# Shaping a minibinder for a Bacteroidales zinc metalloproteinase/disintegrin

Target, a zinc metalloproteinase/disintegrin from Bacteroidales, possibly a single domain of it: MNRFGIELGRLMENQLSDILFSEHSNREHIHLYRADNYWVAFERSAFHLCHIYAKSVINAMKVFRVSLPIVVASVEDREMPFAVGGMECVKRTFAERIYKTGKPVNGKSFKEWHYQNTIVFQDAGYRRS

Starting binder, 72 residues: MLTLEEIVKFKSLEELIEELSKRPNAILMYNPRSNELFVFLGGKIIKLKVEKKGGKYYVYDMDTDKLIKVYN

A model of the two together, with the target as the first chain:
Amino acid sequence: MNRFGIELGRLMENQLSDILFSEHSNREHIHLYRADNYWVAFERSAFHLCHIYAKSVINAMKVFRVSLPIVVASVEDREMPFAVGGMECVKRTFAERIYKTGKPVNGKSFKEWHYQNTIVFQDAGYRRS
Amino acid sequence: MLTLEEIVKFKSLEELIEELSKRPNAILMYNPRSNELFVFLGGKIIKLKVEKKGGKYYVYDMDTDKLIKVYN
Repeated sequence: MNRFGIELGRLMENQLSDILFSEHSNREHIHLYRADNYWVAFERSAFHLCHIYAKSVINAMKVFRVSLPIVVASVEDREMPFAVGGMECVKRTFAERIYKTGKPVNGKSFKEWHYQNTIVFQDAGYRRS
Repeated sequence: MLTLEEIVKFKSLEELIEELSKRPNAILMYNPRSNELFVFLGGKIIKLKVEKKGGKYYVYDMDTDKLIKVYN
């Protein structure tokens, strides 16, 4: 029984549309969502998390009903003090945390980073850069 | 239920990804740093290592380290 997979699946089914909508306009925050013993960040939040904490686990994600791949970054719960411990926390619940980054994301840098980390799902044969 | 036998039936890595992504409960997670592909199917997980060599994709079962398939 993979508990992370179950809880990630629930997150995707129940909140993915809202998460992606929020991330489209996210400039200065890291939104983290709990799945089992992991905290998961999406898109611009994942970009920020990976750049402030090098041990973040980065994954390209593909799910049913979303045609474009999603970049996901994750940190184990026990690693959270090392990843975001010095940052201003603006929301803290059991299931969600939001931290303020202090710098806006550069949209062009994010798009390039997103493409590079999702190449496997972008047509492994030819349409990659 | 997805099995390694089902994986070897696909003709390309692109087909594998596309067909698995059509399953409503499937979540495909690829780590571009380690070249690991995880397929989450509810509480089940399939763990693959995907290495590109010479224009081909070599797919290994991470549990056994055995080569399962070579895709072009």

The binder's first strand pairs with a target strand through backbone hydrogen bonds to A60 and K62. Binder I27 and M29 meet a hydrophobic target patch that includes L8, M12, M61, V63 and V72, while binder I17, L28 and Y30 gather around target F121. Binder F40, G43 and I45 lie against the target's N-terminal end.

Nothing here is measured in a lab: both structures and outcomes are computer predictions. Each design is compared with its parent sequence, the best so far, and its changes are carried forward only where stated.

## The paired strand and its surroundings

What does I17Y/L28F/G43V/I45H do to the interaction with the target?

It is predicted to loosen it greatly. The binder shifts, its G43 backbone bond to target N2 disappears, and the new Y17 only grazes target F121. Binder F28 keeps the contacts leucine makes. Valine may fit poorly in a loop shaped around glycine, though any of the changes could contribute.

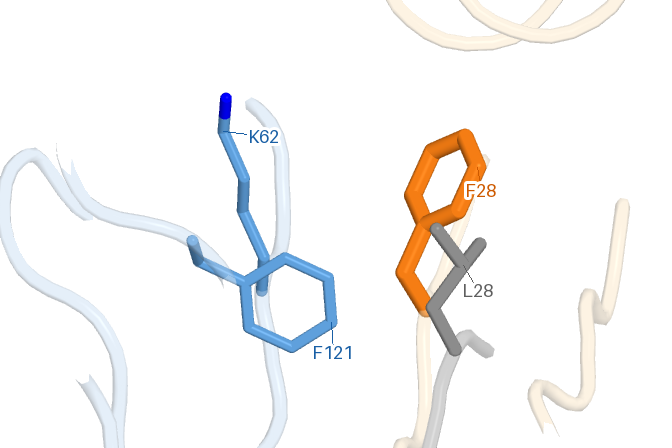
L28F beside target K62 and F121, with the old side chain gray, the new one orange and target residues blue. Throughout, dashed lines are the polar contacts of just the one model drawn; the text goes by what most predictions agree on, which may be fewer bonds.

Relative to the parent sequence, is E14G/I17N/L28E/G42S a tighter or a looser binder?

Much looser, by prediction. Binder G14, N17 and E28 all gain hydrogen bonds, to target K62, G125 or Y126, but binder I27 comes away from target L8 and M61. The new polar contacts seem a poor exchange for hydrophobic packing.

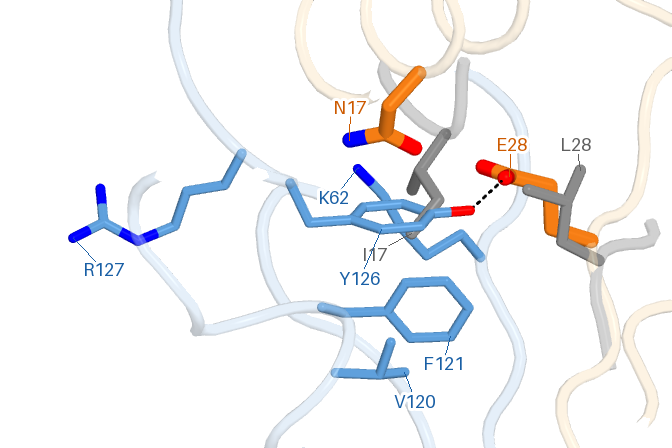
L28E and I17N with target K62, F121 and Y126.

Does I27L/R33H tend to improve or spoil binding?

It is expected to spoil it badly. Leucine at 27 keeps target L8 and M61 but loses M12 and V63, and histidine at 33 lacks arginine's hydrogen bond to target S56. Leucine and isoleucine are isomers, so the patch may be sensitive to where a side chain branches.

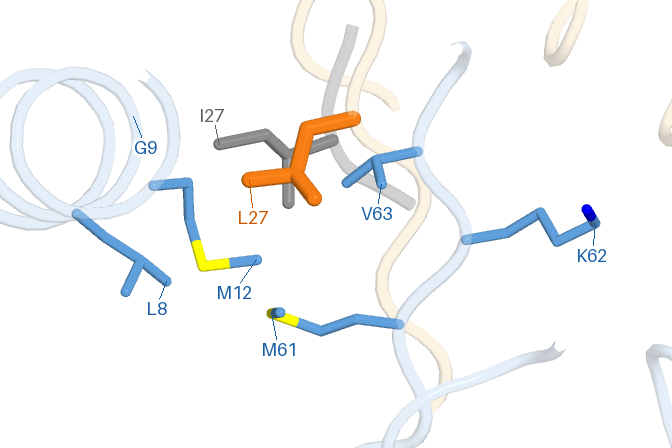
I27L among target L8, M12, M61 and V63.

Is I17L/L37F/F38L/I45H harmful or helpful?

Very harmful, the prediction suggests. Position 17 leaves target F121, which binder F37 now touches, and binder H45 gains a hydrogen bond to target N2. These contacts do not readily explain so large a drop.

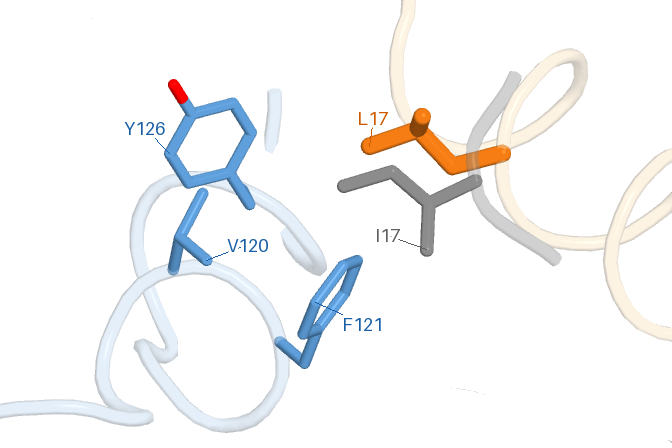
I17L with target V120, F121 and Y126.

## The second helix and the loops

How does E14Q/R33F/F40M/G42S change affinity?

It sharply lowers predicted affinity. Binder Q14 gains hydrogen bonds to the target backbone at A124 and G125, but position 33 loses its bond to target S56. Where the ring of binder F40 covers target F4 and G5, methionine only brushes G5, perhaps because a flexible chain fits this surface less well.

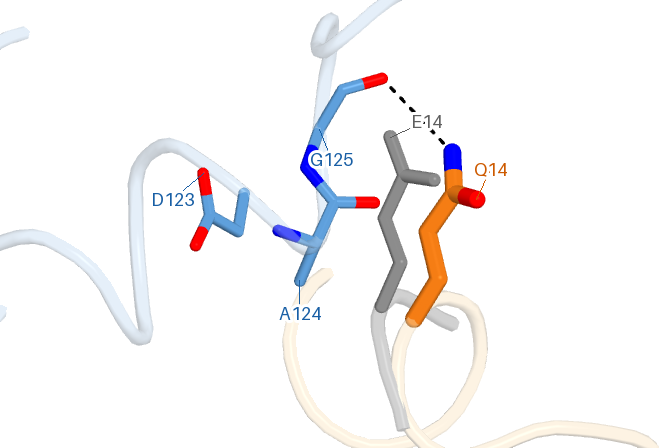
E14Q near target D123, A124 and G125.

How would you characterise the effect of E14L/K22M/A26F/R33V?

Neutral: modelled binding is about the same. The new hydrophobic side chains all touch the target only lightly. Binder R33's hydrogen bond to target S56 goes, as does binder L28's packing against target F121, so neither contact appears indispensable.

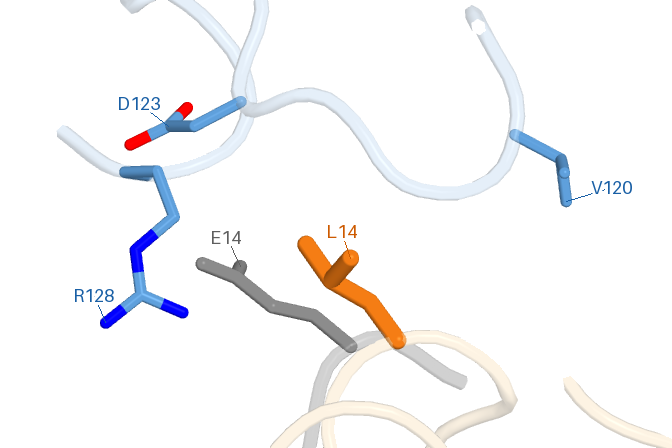
E14L near target V120, D123 and R128.

What does E14F/I17L do to the interaction?

Nothing notable; the predicted interaction holds. Binder F14 rests against target D123, and leucine at 17 keeps isoleucine's contact with target F121. This suggests that I17L alone does not account for the drop with I17L/L37F/F38L/I45H.

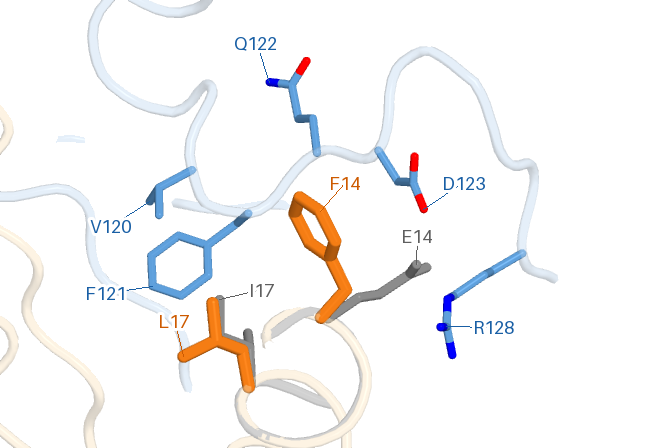
E14F and I17L with target V120, F121 and D123.

## Along the first strand

Is L13I/K22Q/R23A/I27L tighter or looser than the parent sequence?

Far looser, as computed. Positions 13, 22 and 23 have little target contact before or after. Leucine at 27 retains only target M61, and binder M29 loses target V72. A poorer fit in the hydrophobic patch is again plausible.

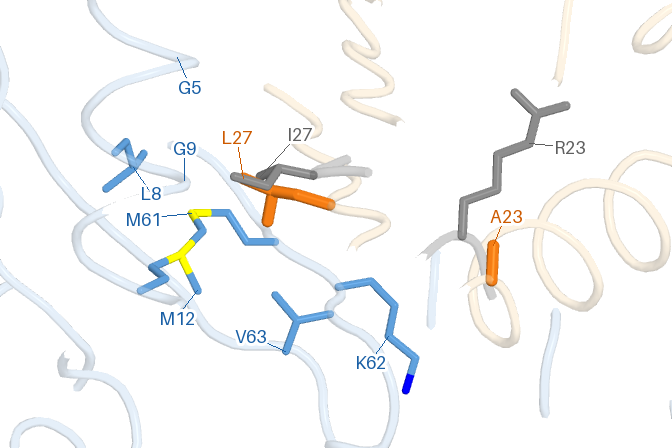
I27L and R23A with target L8, M12, M61 and V63.

Would Y30H/I45H improve binding or spoil it?

It is predicted to spoil it. Histidine at 30 keeps the backbone bond to target A60 and still meets V120 and F121, while histidine at 45 adds a hydrogen bond to target N2. Binder M29 loses target V72. A smaller, more polar ring at 30 may suit its hydrophobic neighbours less well, but the two changes cannot be separated.

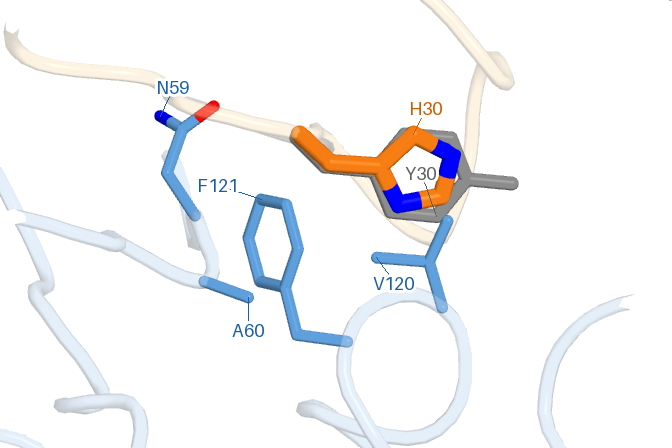
Y30H beside target A60, V120 and F121.

Does N31F/G43S help or harm?

It apparently does great harm to modelled binding. Binder F31 lies against target V57 and N59 but loses the backbone hydrogen bond to N59. Serine at 43 gives up glycine's bond to target N2, and binder I27 loses target L8 and M61, so the disturbance extends beyond the changed positions.

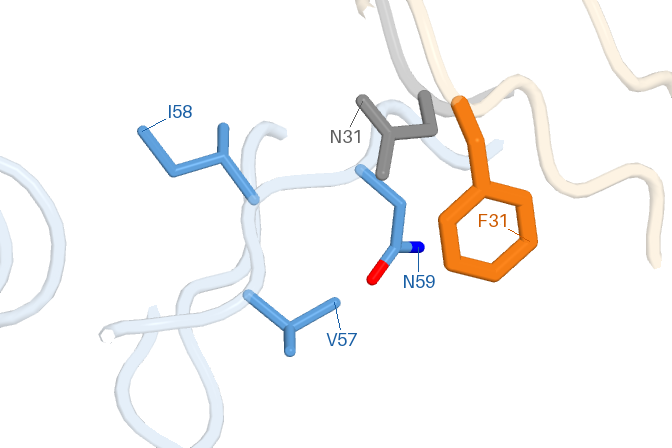
N31F beside target V57, I58 and N59.

What happens to affinity with I27V/I45H?

It is expected to fall steeply. Valine keeps isoleucine's branching but is a carbon shorter, and it holds target M61 and V63 without reaching L8 or M12. Binder H45 still touches target N2, although binder G43 loses its bond there. Position 27 may need length as well as shape.

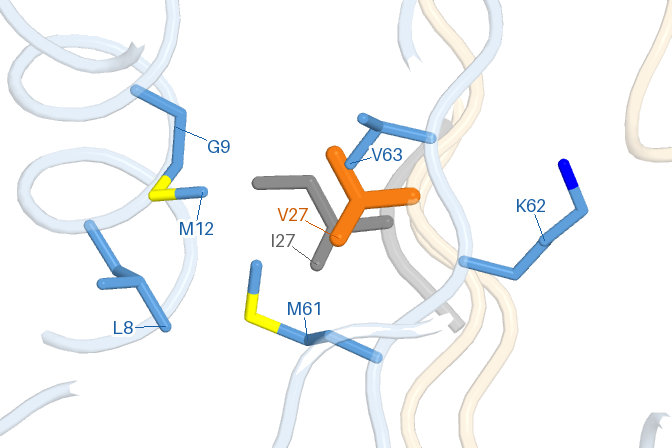
I27V among target L8, M12, M61 and V63.

What is the effect of S21L/Y30F on binding?

Favourable: predicted binding improves, and this design becomes the parent sequence. Serine at 21 hardly reaches target K62, V63 and F64, whereas leucine settles against them, plausibly burying more nonpolar surface. Phenylalanine at 30 keeps tyrosine's contacts without the hydroxyl.

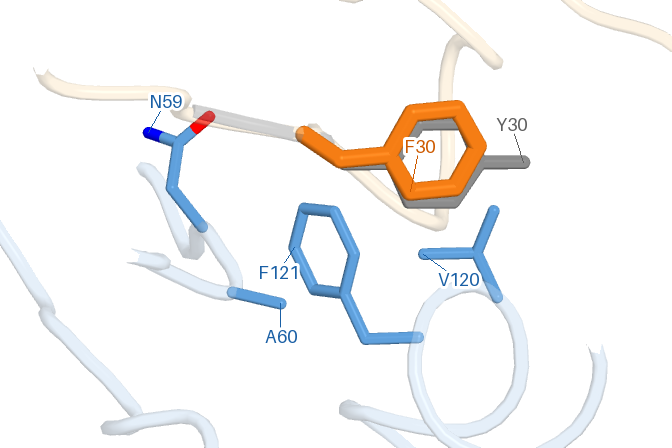
Y30F beside target A60, V120 and F121.

What does F30Y/I45V do to the interaction?

Very little, by prediction. Either ring at 30 meets target V120 and F121, and either side chain at 45 just skims target N2. The hydroxyl at 30 seems to matter little.

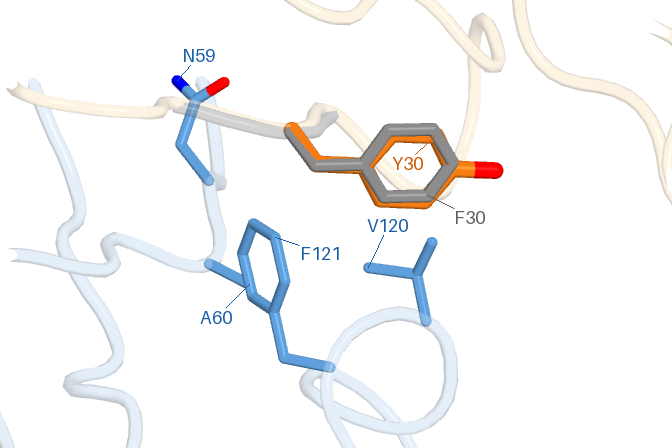
F30Y beside target A60, V120 and F121.

## Around the target's C-terminal end

Does E18D/L28D/I45A/K52L bind more tightly or more loosely than the parent sequence?

Far more loosely, according to the prediction, which cannot place the binder reliably enough to read new contacts. In the parent sequence, binder L28 touches target F121 and binder K52 forms a salt bridge with target D123. Putting a charge beside that ring and removing the bridge could both be costly.

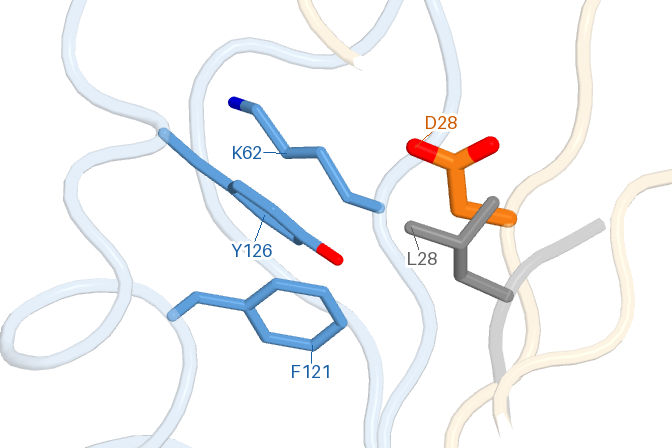
L28D with target K62, F121 and Y126.

Is E14D/D61N likely to improve or spoil binding?

It seems to do neither in the prediction. Aspartate at 14 keeps glutamate's contact with target A124 and adds R128, while binder position 61 has no lasting target contact either way. An extra contact with the target's tail need not bring a gain.

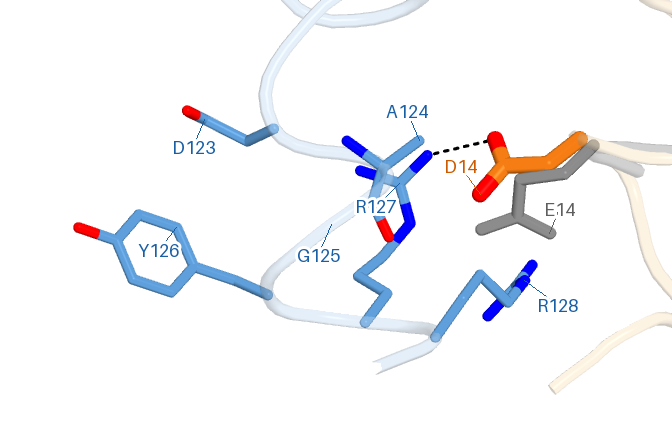
E14D alongside target D123 through R128.

Is I7V/L21S/I45V/Y57T helpful or harmful?

Neither, as modelled. Serine at 21 gives up close packing with target K62, V63 and F64, and threonine at 57 loses tyrosine's hydrogen bond to target D123, while binder V45 sits against target N2. The contacts do not explain why this costs so little, and the result cautions against crediting the earlier gain to S21L alone.

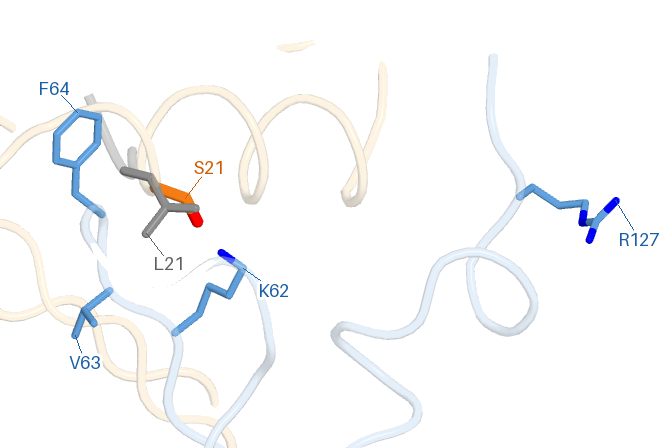
L21S near target K62, V63 and F64.

How does V8A/L13F/I17V/I45E change affinity?

It raises predicted affinity, and this design becomes the parent sequence. Leucine at 13 has no lasting target contact, but phenylalanine reaches target V120 and F121, and the smaller valine at 17 still touches F121. Binder E45 turns a glancing contact with target N2 into a hydrogen bond, while binder position 8 stays out of the interface. Binder K52 also gains bonds to the target backbone at I119 and Q122. Aromatic packing and hydrogen bonding may both contribute.

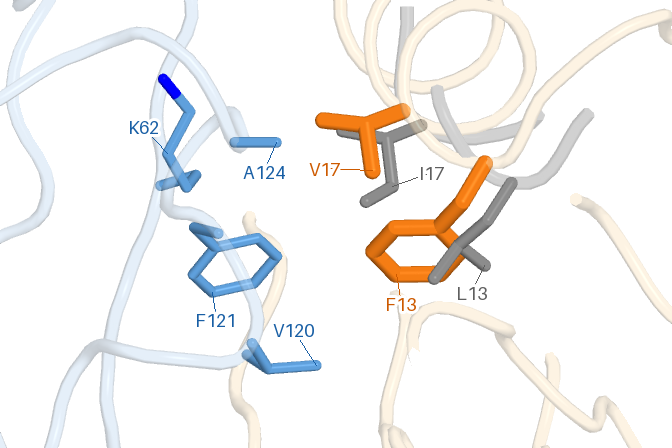
I17V and L13F with target K62, V120, F121 and A124.

How would you describe the effect of F13I/L21Q/P32M/E45N?

Strongly unfavourable: computed binding suffers. The binder shifts, and positions 13 and 17 leave target F121 for Y126. Glutamine at 21 retains only target K62, and asparagine at 45 loses target N2. Binder M32 gains a backbone bond to target I58, which apparently cannot make up for these losses.

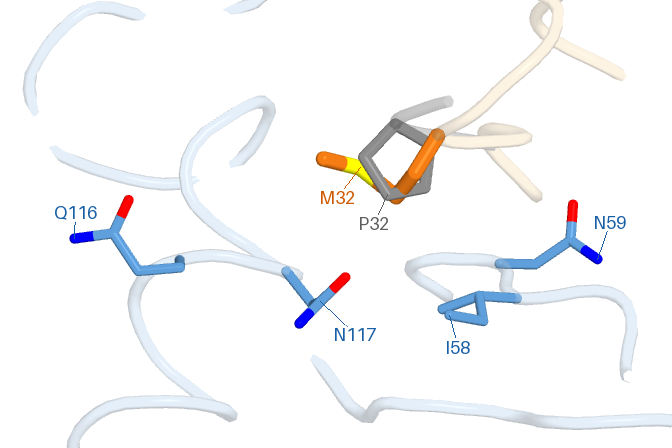
P32M beside target I58, N59, Q116 and N117.

## The whole interface

The best design carries V8A/L13F/I17V/S21L/Y30F/I45E. It is predicted to bind far better than the starting binder, with a confidently modelled interface.

Final binder: MLTLEEIAKFKSFEELVEELLKRPNAILMFNPRSNELFVFLGGKEIKLKVEKKGGKYYVYDMDTDKLIKVYN

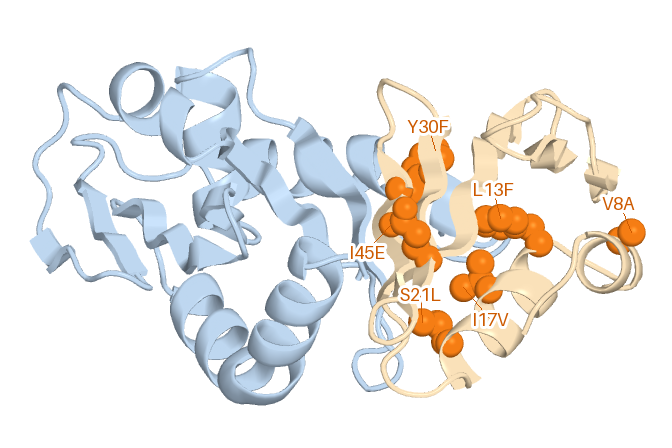
The final complex, with the target pale blue, the binder pale orange and side chains that differ from the start as orange spheres.

The predictions favour a binder strand whose positions 28, 30 and 31 hydrogen-bond through the backbone to target K62, A60 and N59, with hydrophobic side chains on both faces. On one face, binder I27 and M29 fill the patch around target L8 and M61. On the other, target V120 and F121 are best met by leucine at 28, phenylalanine or tyrosine at 30, and an aliphatic residue at 17. Phenylalanine at 13, leucine at 21 and glutamate at 45 belong to the favoured combination, though none is tested alone. Near the target's N-terminus, the predictions favour keeping binder F40, G42 and G43.

They disfavour designs with leucine or valine at 27, an acid or phenylalanine at 28, histidine at 45, or a replacement for either loop glycine, although each of these comes with other changes. Binder positions 14 and 33 tolerate some variety. New contacts with the target's tail appear to be no substitute for keeping the hydrophobic patch and target F121 well covered.